The binder covered a patch on an acyltransferase from Acidihalobacter, made up of one face of a helix near the N-terminus, the stretch of chain leading into it, the edge of a second helix and a nearby loop. Small hydrophobic side chains lay along this surface, with acidic ones around its rim. All structures and outcomes described here came from computation, and none was measured in an experiment.

Target sequence: MAEPPPPSPDQKRQPVDGPQALLAATLDAIDGAQRDIVILSRALDPALYDEAPVSEHLFATIRRRRHSRIRILIADLQPLRLRGHRLLALAQRVPSFIEIRLLAQRHRAERREWLIADTQTVVFREQADKGQALSAHNDRRWALDLAHEFQAMWDMAEQHPDLRRLSL

Starting minibinder, 86 residues: DREKERFLFKKGKEALVLDFSKNENGRYNVSASVNEPFRKIFKSSKGKFFFSNLSISEKALDSLFRYLYDKFKKNGLKAKYLYFKD

In silico complex, binder last:
Amino acid sequence: MAEPPPPSPDQKRQPVDGPQALLAATLDAIDGAQRDIVILSRALDPALYDEAPVSEHLFATIRRRRHSRIRILIADLQPLRLRGHRLLALAQRVPSFIEIRLLAQRHRAERREWLIADTQTVVFREQADKGQALSAHNDRRWALDLAHEFQAMWDMAEQHPDLRRLSL
Amino acid sequence: DREKERFLFKKGKEALVLDFSKNENGRYNVSASVNEPFRKIFKSSKGKFFFSNLSISEKALDSLFRYLYDKFKKNGLKAKYLYFKD
Repeated sequence: MAEPPPPSPDQKRQPVDGPQALLAATLDAIDGAQRDIVILSRALDPALYDEAPVSEHLFATIRRRRHSRIRILIADLQPLRLRGHRLLALAQRVPSFIEIRLLAQRHRAERREWLIADTQTVVFREQADKGQALSAHNDRRWALDLAHEFQAMWDMAEQHPDLRRLSL
Repeated sequence: DREKERFLFKKGKEALVLDFSKNENGRYNVSASVNEPFRKIFKSSKGKFFFSNLSISEKALDSLFRYLYDKFKKNGLKAKYLYFKD
């Protein structure tokens, strides 16, 4: 299989291959966020979101702005409860700024992973365990389409008893 | 005439190279590569440890470097900074 060609100047989506590139792109998206961040991740992918710099950058966005809001959708709370997770701990510290909800049963087949900042910056993977990710800095159409999907799932999402303690 | 900077993480034959250069907008273009001995020691189920021309903020680059430095220092890799001009 030949590698895909680099994107043209009009293409805003760029390949992000490997865990170091994915971490870097994720930190960059968080660092640039001015208003909101939404995250869809089945188990808050520990290989990405449980890395210390991710929680540090998310906390920095909260300290930087009074209106910032971080919404997280997961499908499986058990690994987070059994082994802990830095973002779960962060949400407990700042429940007014970070809300975590559990995907409704009808959405549990969802395997896509994304982070969207300010409805314009996207870090996207078809699955957590696939090697290829995409990032885009200013793809407002793509970000809006994914944000609409996120909102629809968010509105139907549930709070688990353990997540209720985080949100109060 | 682009200025280039490099962080080299090395132990014996194992090497990871992080090349970066500053853009006009204050962001960095970052590329990473590894050699075969490095891959054997730091295996990944996904298998890829390289990327090229990833545009990120200075803050994200600083955090990536610190993360890699802390991770690989525990495995005995030493970091070296190089600056050169093309």

The binder met the target mainly through its fourth strand, which included Phe49 to Ile56, and its helix, which included Lys59 to Tyr67. Each design made changes to the best design so far and was compared with it. Changes always refer to binder residues, and they were dropped unless the prediction improved.

The changes p.Lys59Phe + p.Tyr67Ser were expected to weaken binding greatly. In the binder's helix, Lys59 had formed a salt bridge with target Asp31, while Tyr67 had lain against target Leu23 and Pro53 and hydrogen-bonded to target Glu51. Phenylalanine carries no charge and serine covers little surface, so either may have contributed. The binder could no longer be placed reliably.

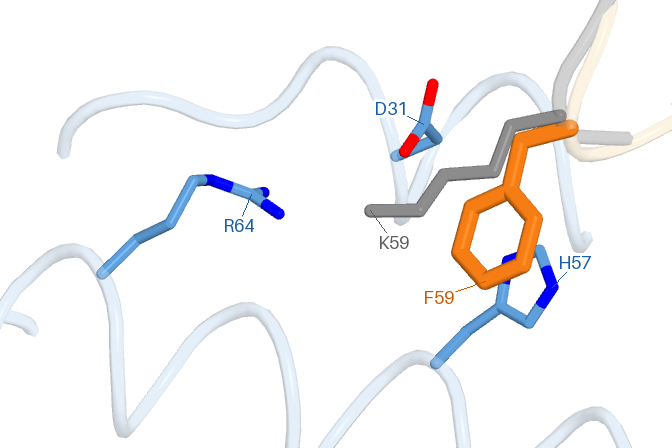
The change p.Lys59Phe near target Asp31, His57 and Arg64, with the old side chain gray, the new one orange and target residues blue. In every panel, a dashed line is a polar contact in that particular model; the text counts only contacts that most of the models share.

Where p.Arg27Thr + p.Ser55Tyr were made, predicted affinity fell sharply, and no dependable complex emerged. From the binder's third strand, Arg27 had made a salt bridge with target Asp28 and a hydrogen bond with target His137, both of which binder Ser55 only grazed. Threonine was probably too short to replace arginine, and tyrosine may have crowded the same corner.

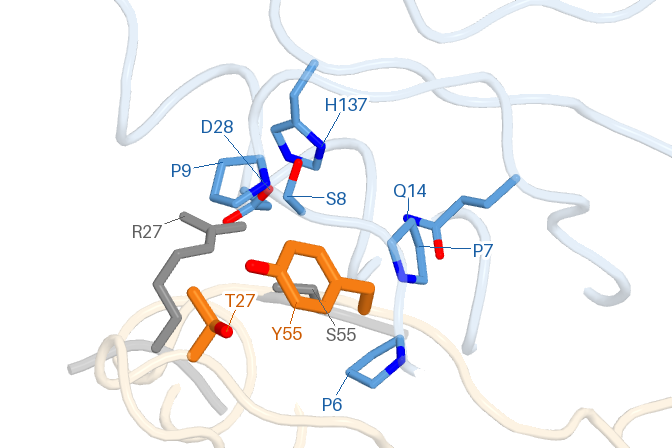
The changes p.Arg27Thr + p.Ser55Tyr, with target Asp28, His137 and Pro6 to Pro9.

From what the model said, p.Lys59Asn + p.Tyr67Asp likely diminished binding. Binder Asn59 traded the salt bridge to target Asp31 for a hydrogen bond. Binder Asp67 still touched target Pro53, but lost target Leu23 and put a negative charge beside target Glu51. A new salt bridge from binder Lys71 to that glutamate apparently did not compensate.

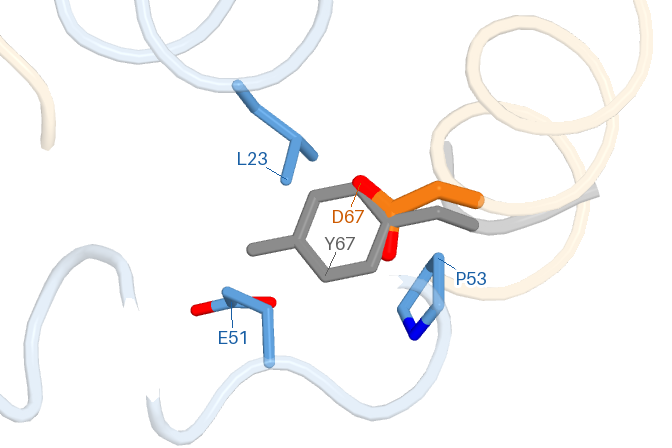
The change p.Tyr67Asp beside target Leu23, Glu51 and Pro53.

Put simply, p.Phe51Tyr + p.Leu64Ile were predicted to make the binder stick less tightly. Binder Phe51 had rested on target Gln20 and Ala21, whereas the more polar tyrosine lay against target Pro6. Binder Ile64 made firmer contact with target Leu23 than leucine had, and binder Phe50 settled against target Asp17, but these gains may not have offset the loss.

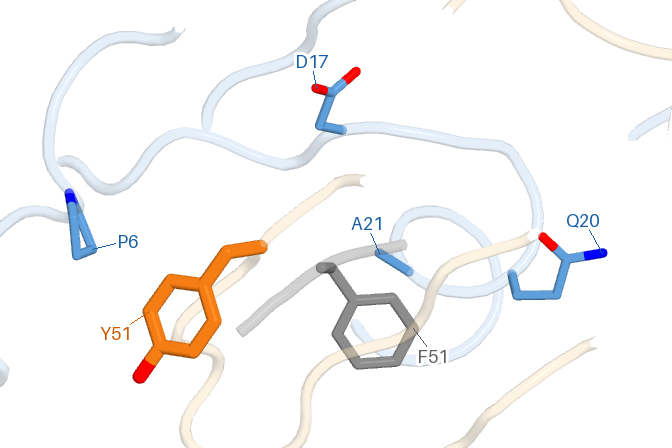
The change p.Phe51Tyr among target Pro6, Asp17, Gln20 and Ala21.

The design with p.Phe50Lys + p.Ile56Phe was a large predicted regression from the best design so far, with no trustworthy placement. Binder Phe50 had only brushed target Asp17, but binder Ile56 had fitted against target Ala24 and Asp28. An aromatic ring may have been too large to sit so near the target's helix, though the lysine could also have mattered.

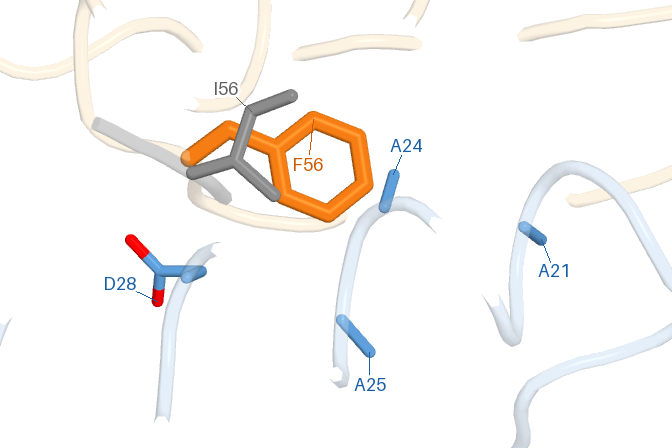
The change p.Ile56Phe facing target Ala21, Ala24, Ala25 and Asp28.

The changes p.Phe49Arg + p.Phe50Tyr were expected to weaken binding. Binder Phe49 had leaned on target Gln20, while the arginine merely skimmed target Asp17 and Gly18 and gained no salt bridge. Binder Tyr50 stayed as marginal as the phenylalanine before it, so the lost contact at position 49 was the more visible cost.

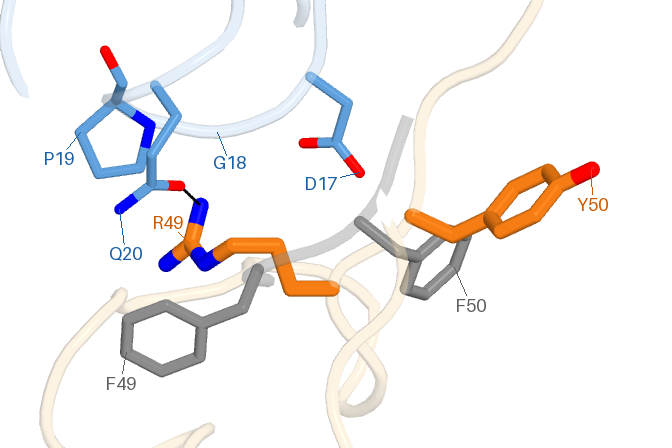
The changes p.Phe49Arg + p.Phe50Tyr alongside target Asp17 to Gln20.

Where p.Lys48Leu + p.Ser57His were made, computed affinity dropped steeply and the binder's position became uncertain. Binder Lys48, in a loop, had hardly met the target. Binder Ser57, just before the helix, had hydrogen-bonded to target Asp31 and, through its backbone, to target Asp28. Histidine's bulk could have disrupted this close arrangement.

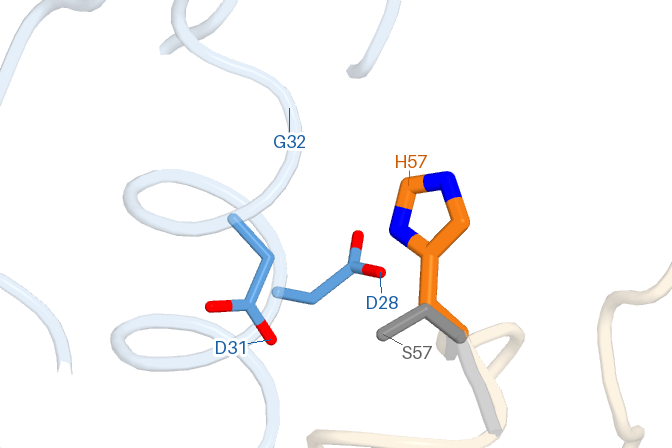
The change p.Ser57His near target Asp28, Asp31 and Gly32.

According to the model, p.Lys48Gly + p.Leu54Ala likely diminished binding a great deal, leaving no convincing complex. Binder Leu54 had covered target Ala21, and alanine would offer much less hydrophobic surface there. Glycine may also have loosened the binder's loop. Since both this design and the previous one replaced Lys48, its light contact did not prove it dispensable.

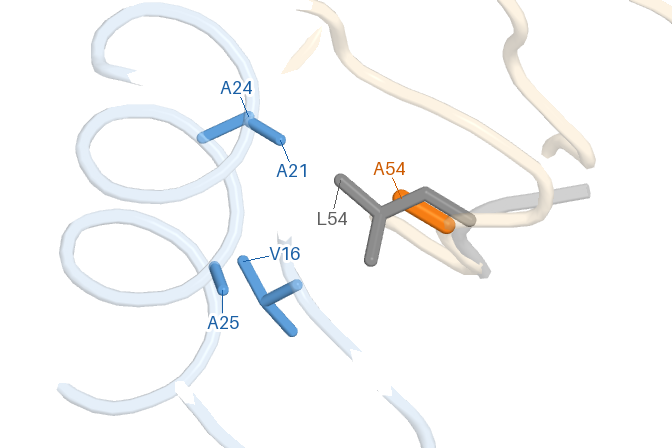
The change p.Leu54Ala, overlaid on the earlier design's pose, with target Val16, Ala21, Ala24 and Ala25.

In short, p.Ala32Ile + p.Tyr67Leu were predicted to make the binder stick more tightly, and this became the best design so far. In the binder's third strand, Ile32 reached target Gln20 and Ala21, where alanine had made no lasting contact. Binder Leu67 gave up tyrosine's hydrogen bond but still lay against target Leu23, Glu51 and Pro53. The binder also shifted: its Phe51 left target Gln20 and Ala21, its Leu16 met target Gln20, and its Phe50 settled over target Asp17 and Gly18. A better hydrophobic fit was a plausible cause, though neither change was tested alone.

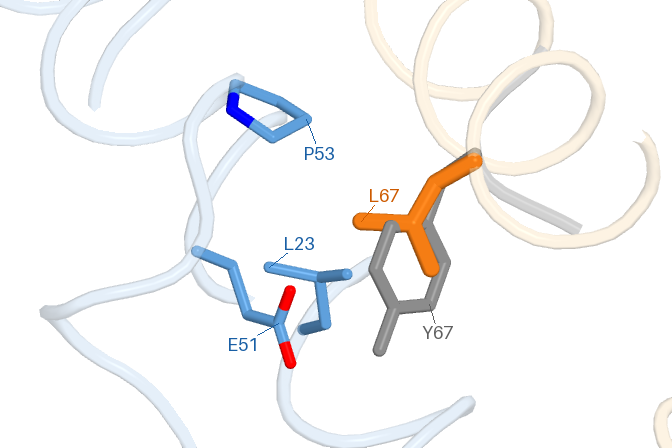
The change p.Tyr67Leu beside target Leu23, Glu51 and Pro53.

The design with p.Phe50Ile + p.Leu67Phe was a predicted step back from the best design so far. Binder Phe50 now spanned target Asp17, Gly18 and Pro19, and isoleucine kept only the aspartate. A flat ring probably covered this exposed stretch of backbone better than a branched side chain. Binder Phe67 touched the same residues as leucine, so the contacts did not reveal its effect.

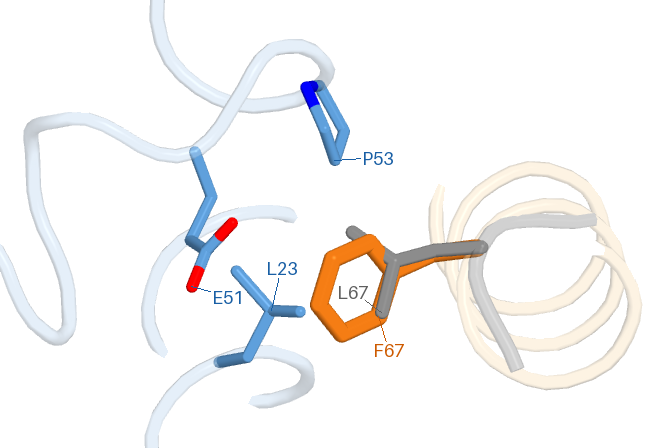
The change p.Leu67Phe beside target Leu23, Glu51 and Pro53.

The changes p.Phe50Asn + p.Ile56Lys were expected to weaken binding severely, and the binder found no reliable position. Both put polar groups where hydrophobic ones had lain, over target Asp17 to Pro19 and over target Ala24. Lysine might have paired with target Asp28, but perhaps could not reproduce isoleucine's compact fit.

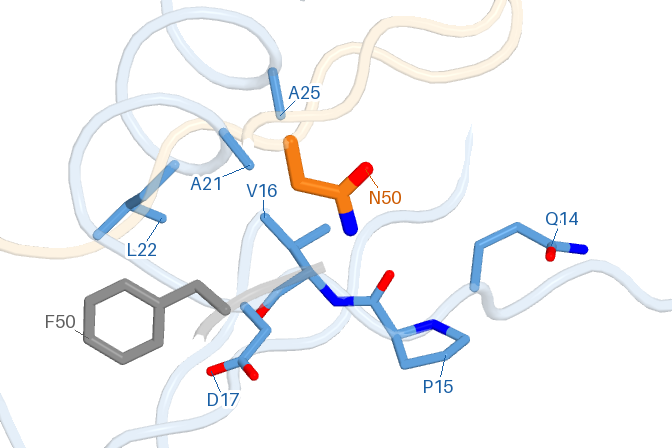
The change p.Phe50Asn, overlaid on the earlier design's pose, with target Gln14 to Asp17, Ala21 and Leu22.

Where p.Lys59Glu + p.Ser63Thr were made, modelled affinity fell a long way. Binder Glu59 touched target His57, but replaced the salt bridge to target Asp31 with a meeting of like charges. Binder Thr63 kept serine's hydrogen bond to target His57 and added contact with target Leu27 and Pro53. Repulsion seemed the likelier cause, and binder Lys71 also lost its salt bridge to target Glu51.

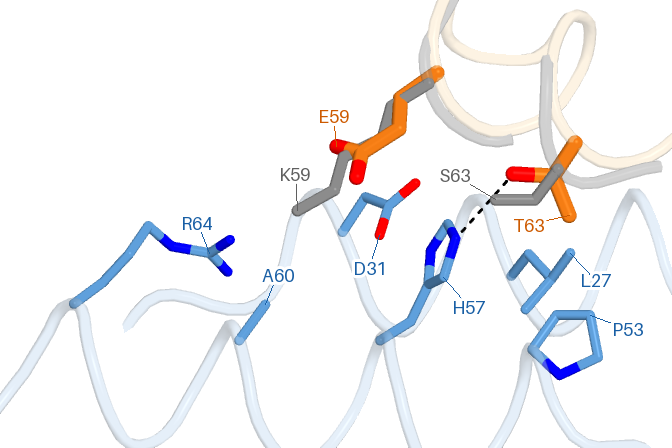
The changes p.Lys59Glu + p.Ser63Thr among target Leu27, Asp31, Pro53, His57 and Arg64.

From what the model said, p.Leu54Ile + p.Ala60Phe likely diminished binding substantially, with no credible complex. Binder Ala60 had nestled against target Leu27 and Asp28, where there was probably no room for a ring. Isoleucine at binder position 54 stayed hydrophobic, but its different branching could have altered the fit over target Ala21.

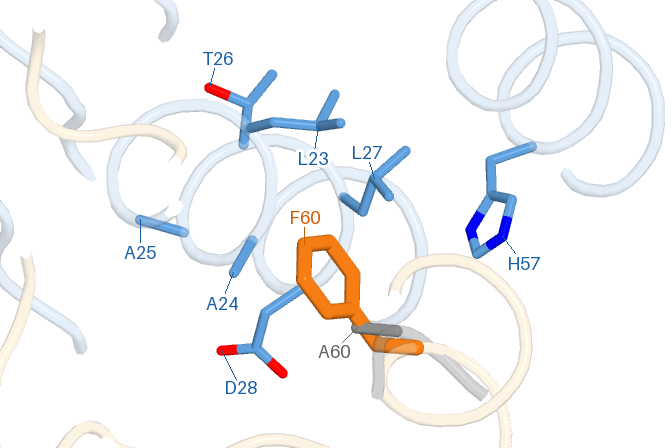
The change p.Ala60Phe, overlaid on the earlier design's pose, with target Leu23 to Asp28 and His57.

Put simply, p.Ser55Asp + p.Lys59Ser were predicted to make the binder hold on more tightly, and both were carried into the new best design so far. Binder Asp55 kept the backbone hydrogen bond that serine had been making to target His137 and also rested against that residue. Binder Ser59 hydrogen-bonded to target Asp31, giving up the salt bridge but removing a positive charge from beside target Arg64. Either the added contact or the relief of repulsion could have explained the gain.

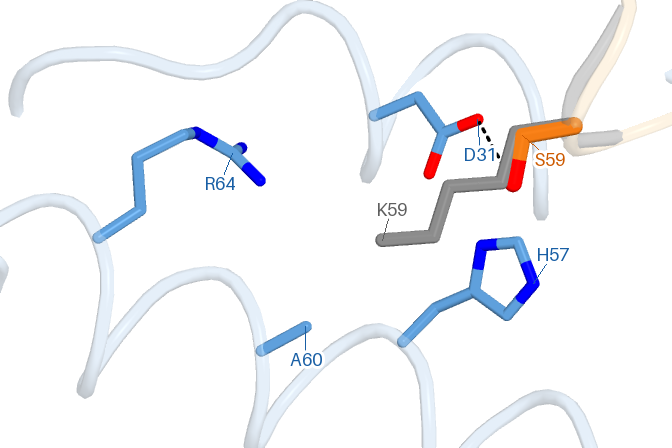
The change p.Lys59Ser near target Asp31, His57, Ala60 and Arg64.

The design with p.Phe50Ile + p.Tyr69Lys was a predicted regression from the best design so far. Binder Ile50 again reached target Asp17 but not Gly18 or Pro19, while neither residue at binder position 69 made lasting contact. Elsewhere, binder Phe42 met target Gln20 and binder Arg27 lost its hydrogen bond to target His137. Reduced cover at position 50 was again a plausible cost.

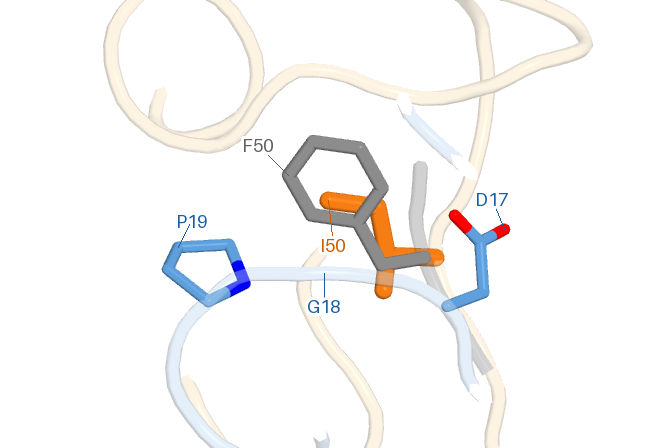
The change p.Phe50Ile over target Asp17, Gly18 and Pro19.

The changes p.Phe50Ile + p.Phe51Arg were expected to weaken binding. Isoleucine shrank the same contact as before, and arginine found no steady partner where binder Phe51 had lain against target Pro4. Binder Arg27 also lost its hydrogen bond to target His137, and binder Asp55 no longer rested against it, suggesting an effect further along the strand.

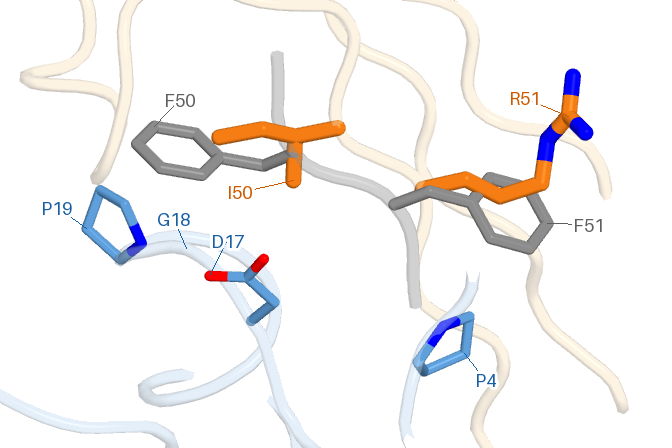
The changes p.Phe50Ile + p.Phe51Arg with target Pro4 and Asp17 to Pro19.

Where p.Ser52Pro + p.Ala60Thr were made, predicted affinity dropped heavily and the binder could not be docked with confidence. Binder Ser52 had hydrogen-bonded to the backbone of target Asp17. Proline cannot donate such a bond and tends to distort strands, while even threonine may have been too large for the space against target Leu27 and Asp28.

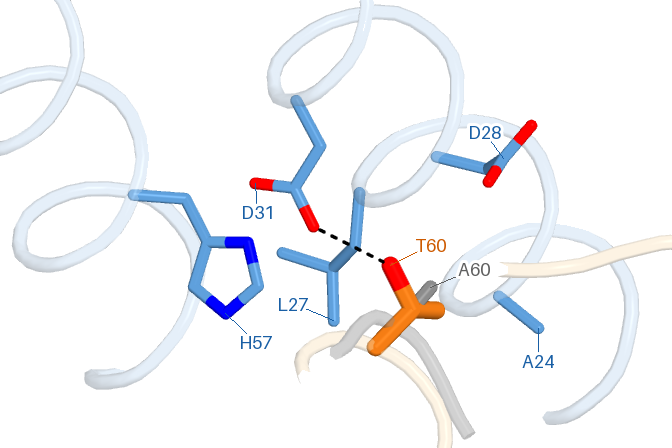
The change p.Ala60Thr among target Ala24, Leu27, Asp28, Asp31 and His57.

By the model's account, p.Ser45Phe + p.Ser59Glu likely diminished binding greatly, and no well-defined complex remained. Binder Ser45, in a loop, had only grazed target Pro19, so the ring's effect was unclear. Glutamate replaced the hydrogen-bonding binder Ser59 and would again have brought a negative charge close to target Asp31.

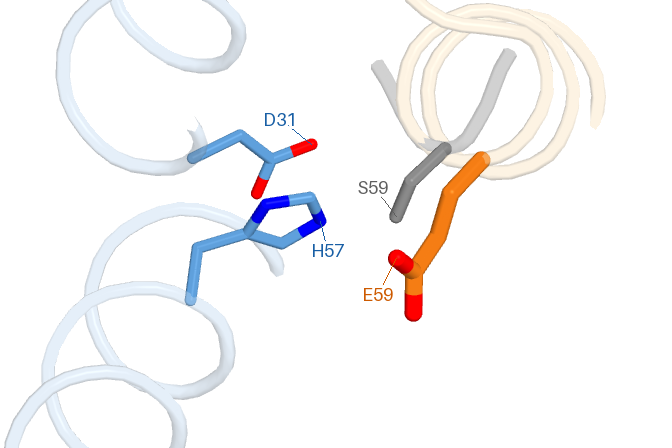
The change p.Ser59Glu, overlaid on the earlier design's pose, with target Asp31 and His57.

The best design overall carried p.Ala32Ile + p.Ser55Asp + p.Lys59Ser + p.Tyr67Leu. It was predicted to bind far better than the starting design, with a confidently modelled interface.

Its sequence: DREKERFLFKKGKEALVLDFSKNENGRYNVSISVNEPFRKIFKSSKGKFFFSNLDISESALDSLFRLLYDKFKKNGLKAKYLYFKD

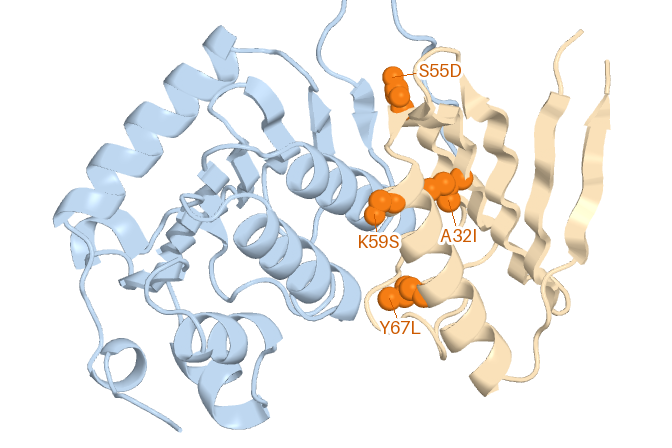
The whole final complex, with the target pale blue, the binder pale orange and the side chains that differ from the start as orange spheres.

Because changes came in pairs, the preferences at single positions remained inferences. Along the target helix from Gln20 to Asp28, the predictions favored aliphatic side chains of the right size: binder Ile32, Leu54 and Ile56, with a small Ala60 against target Leu27. They also favored binder Leu67 over target Leu23 and Pro53, and phenylalanines at binder positions 50 and 51 for target Asp17 to Pro19 and Pro4.

Around the rim, the favored design used polar groups. Binder Arg27 and Asp55 engaged target His137, with Arg27 also pairing with target Asp28. Small, neutral binder Ser57 and Ser59 hydrogen-bonded to target Asp31, binder Ser52 to the backbone of target Asp17, and binder Ser63 to target His57, while binder Lys71 paired with target Glu51.

The predictions disfavored designs with acidic residues at binder position 59 or 67, opposite target Asp31 and Glu51, with larger side chains at binder position 56, 57 or 60, or with the ring of binder Phe50 replaced.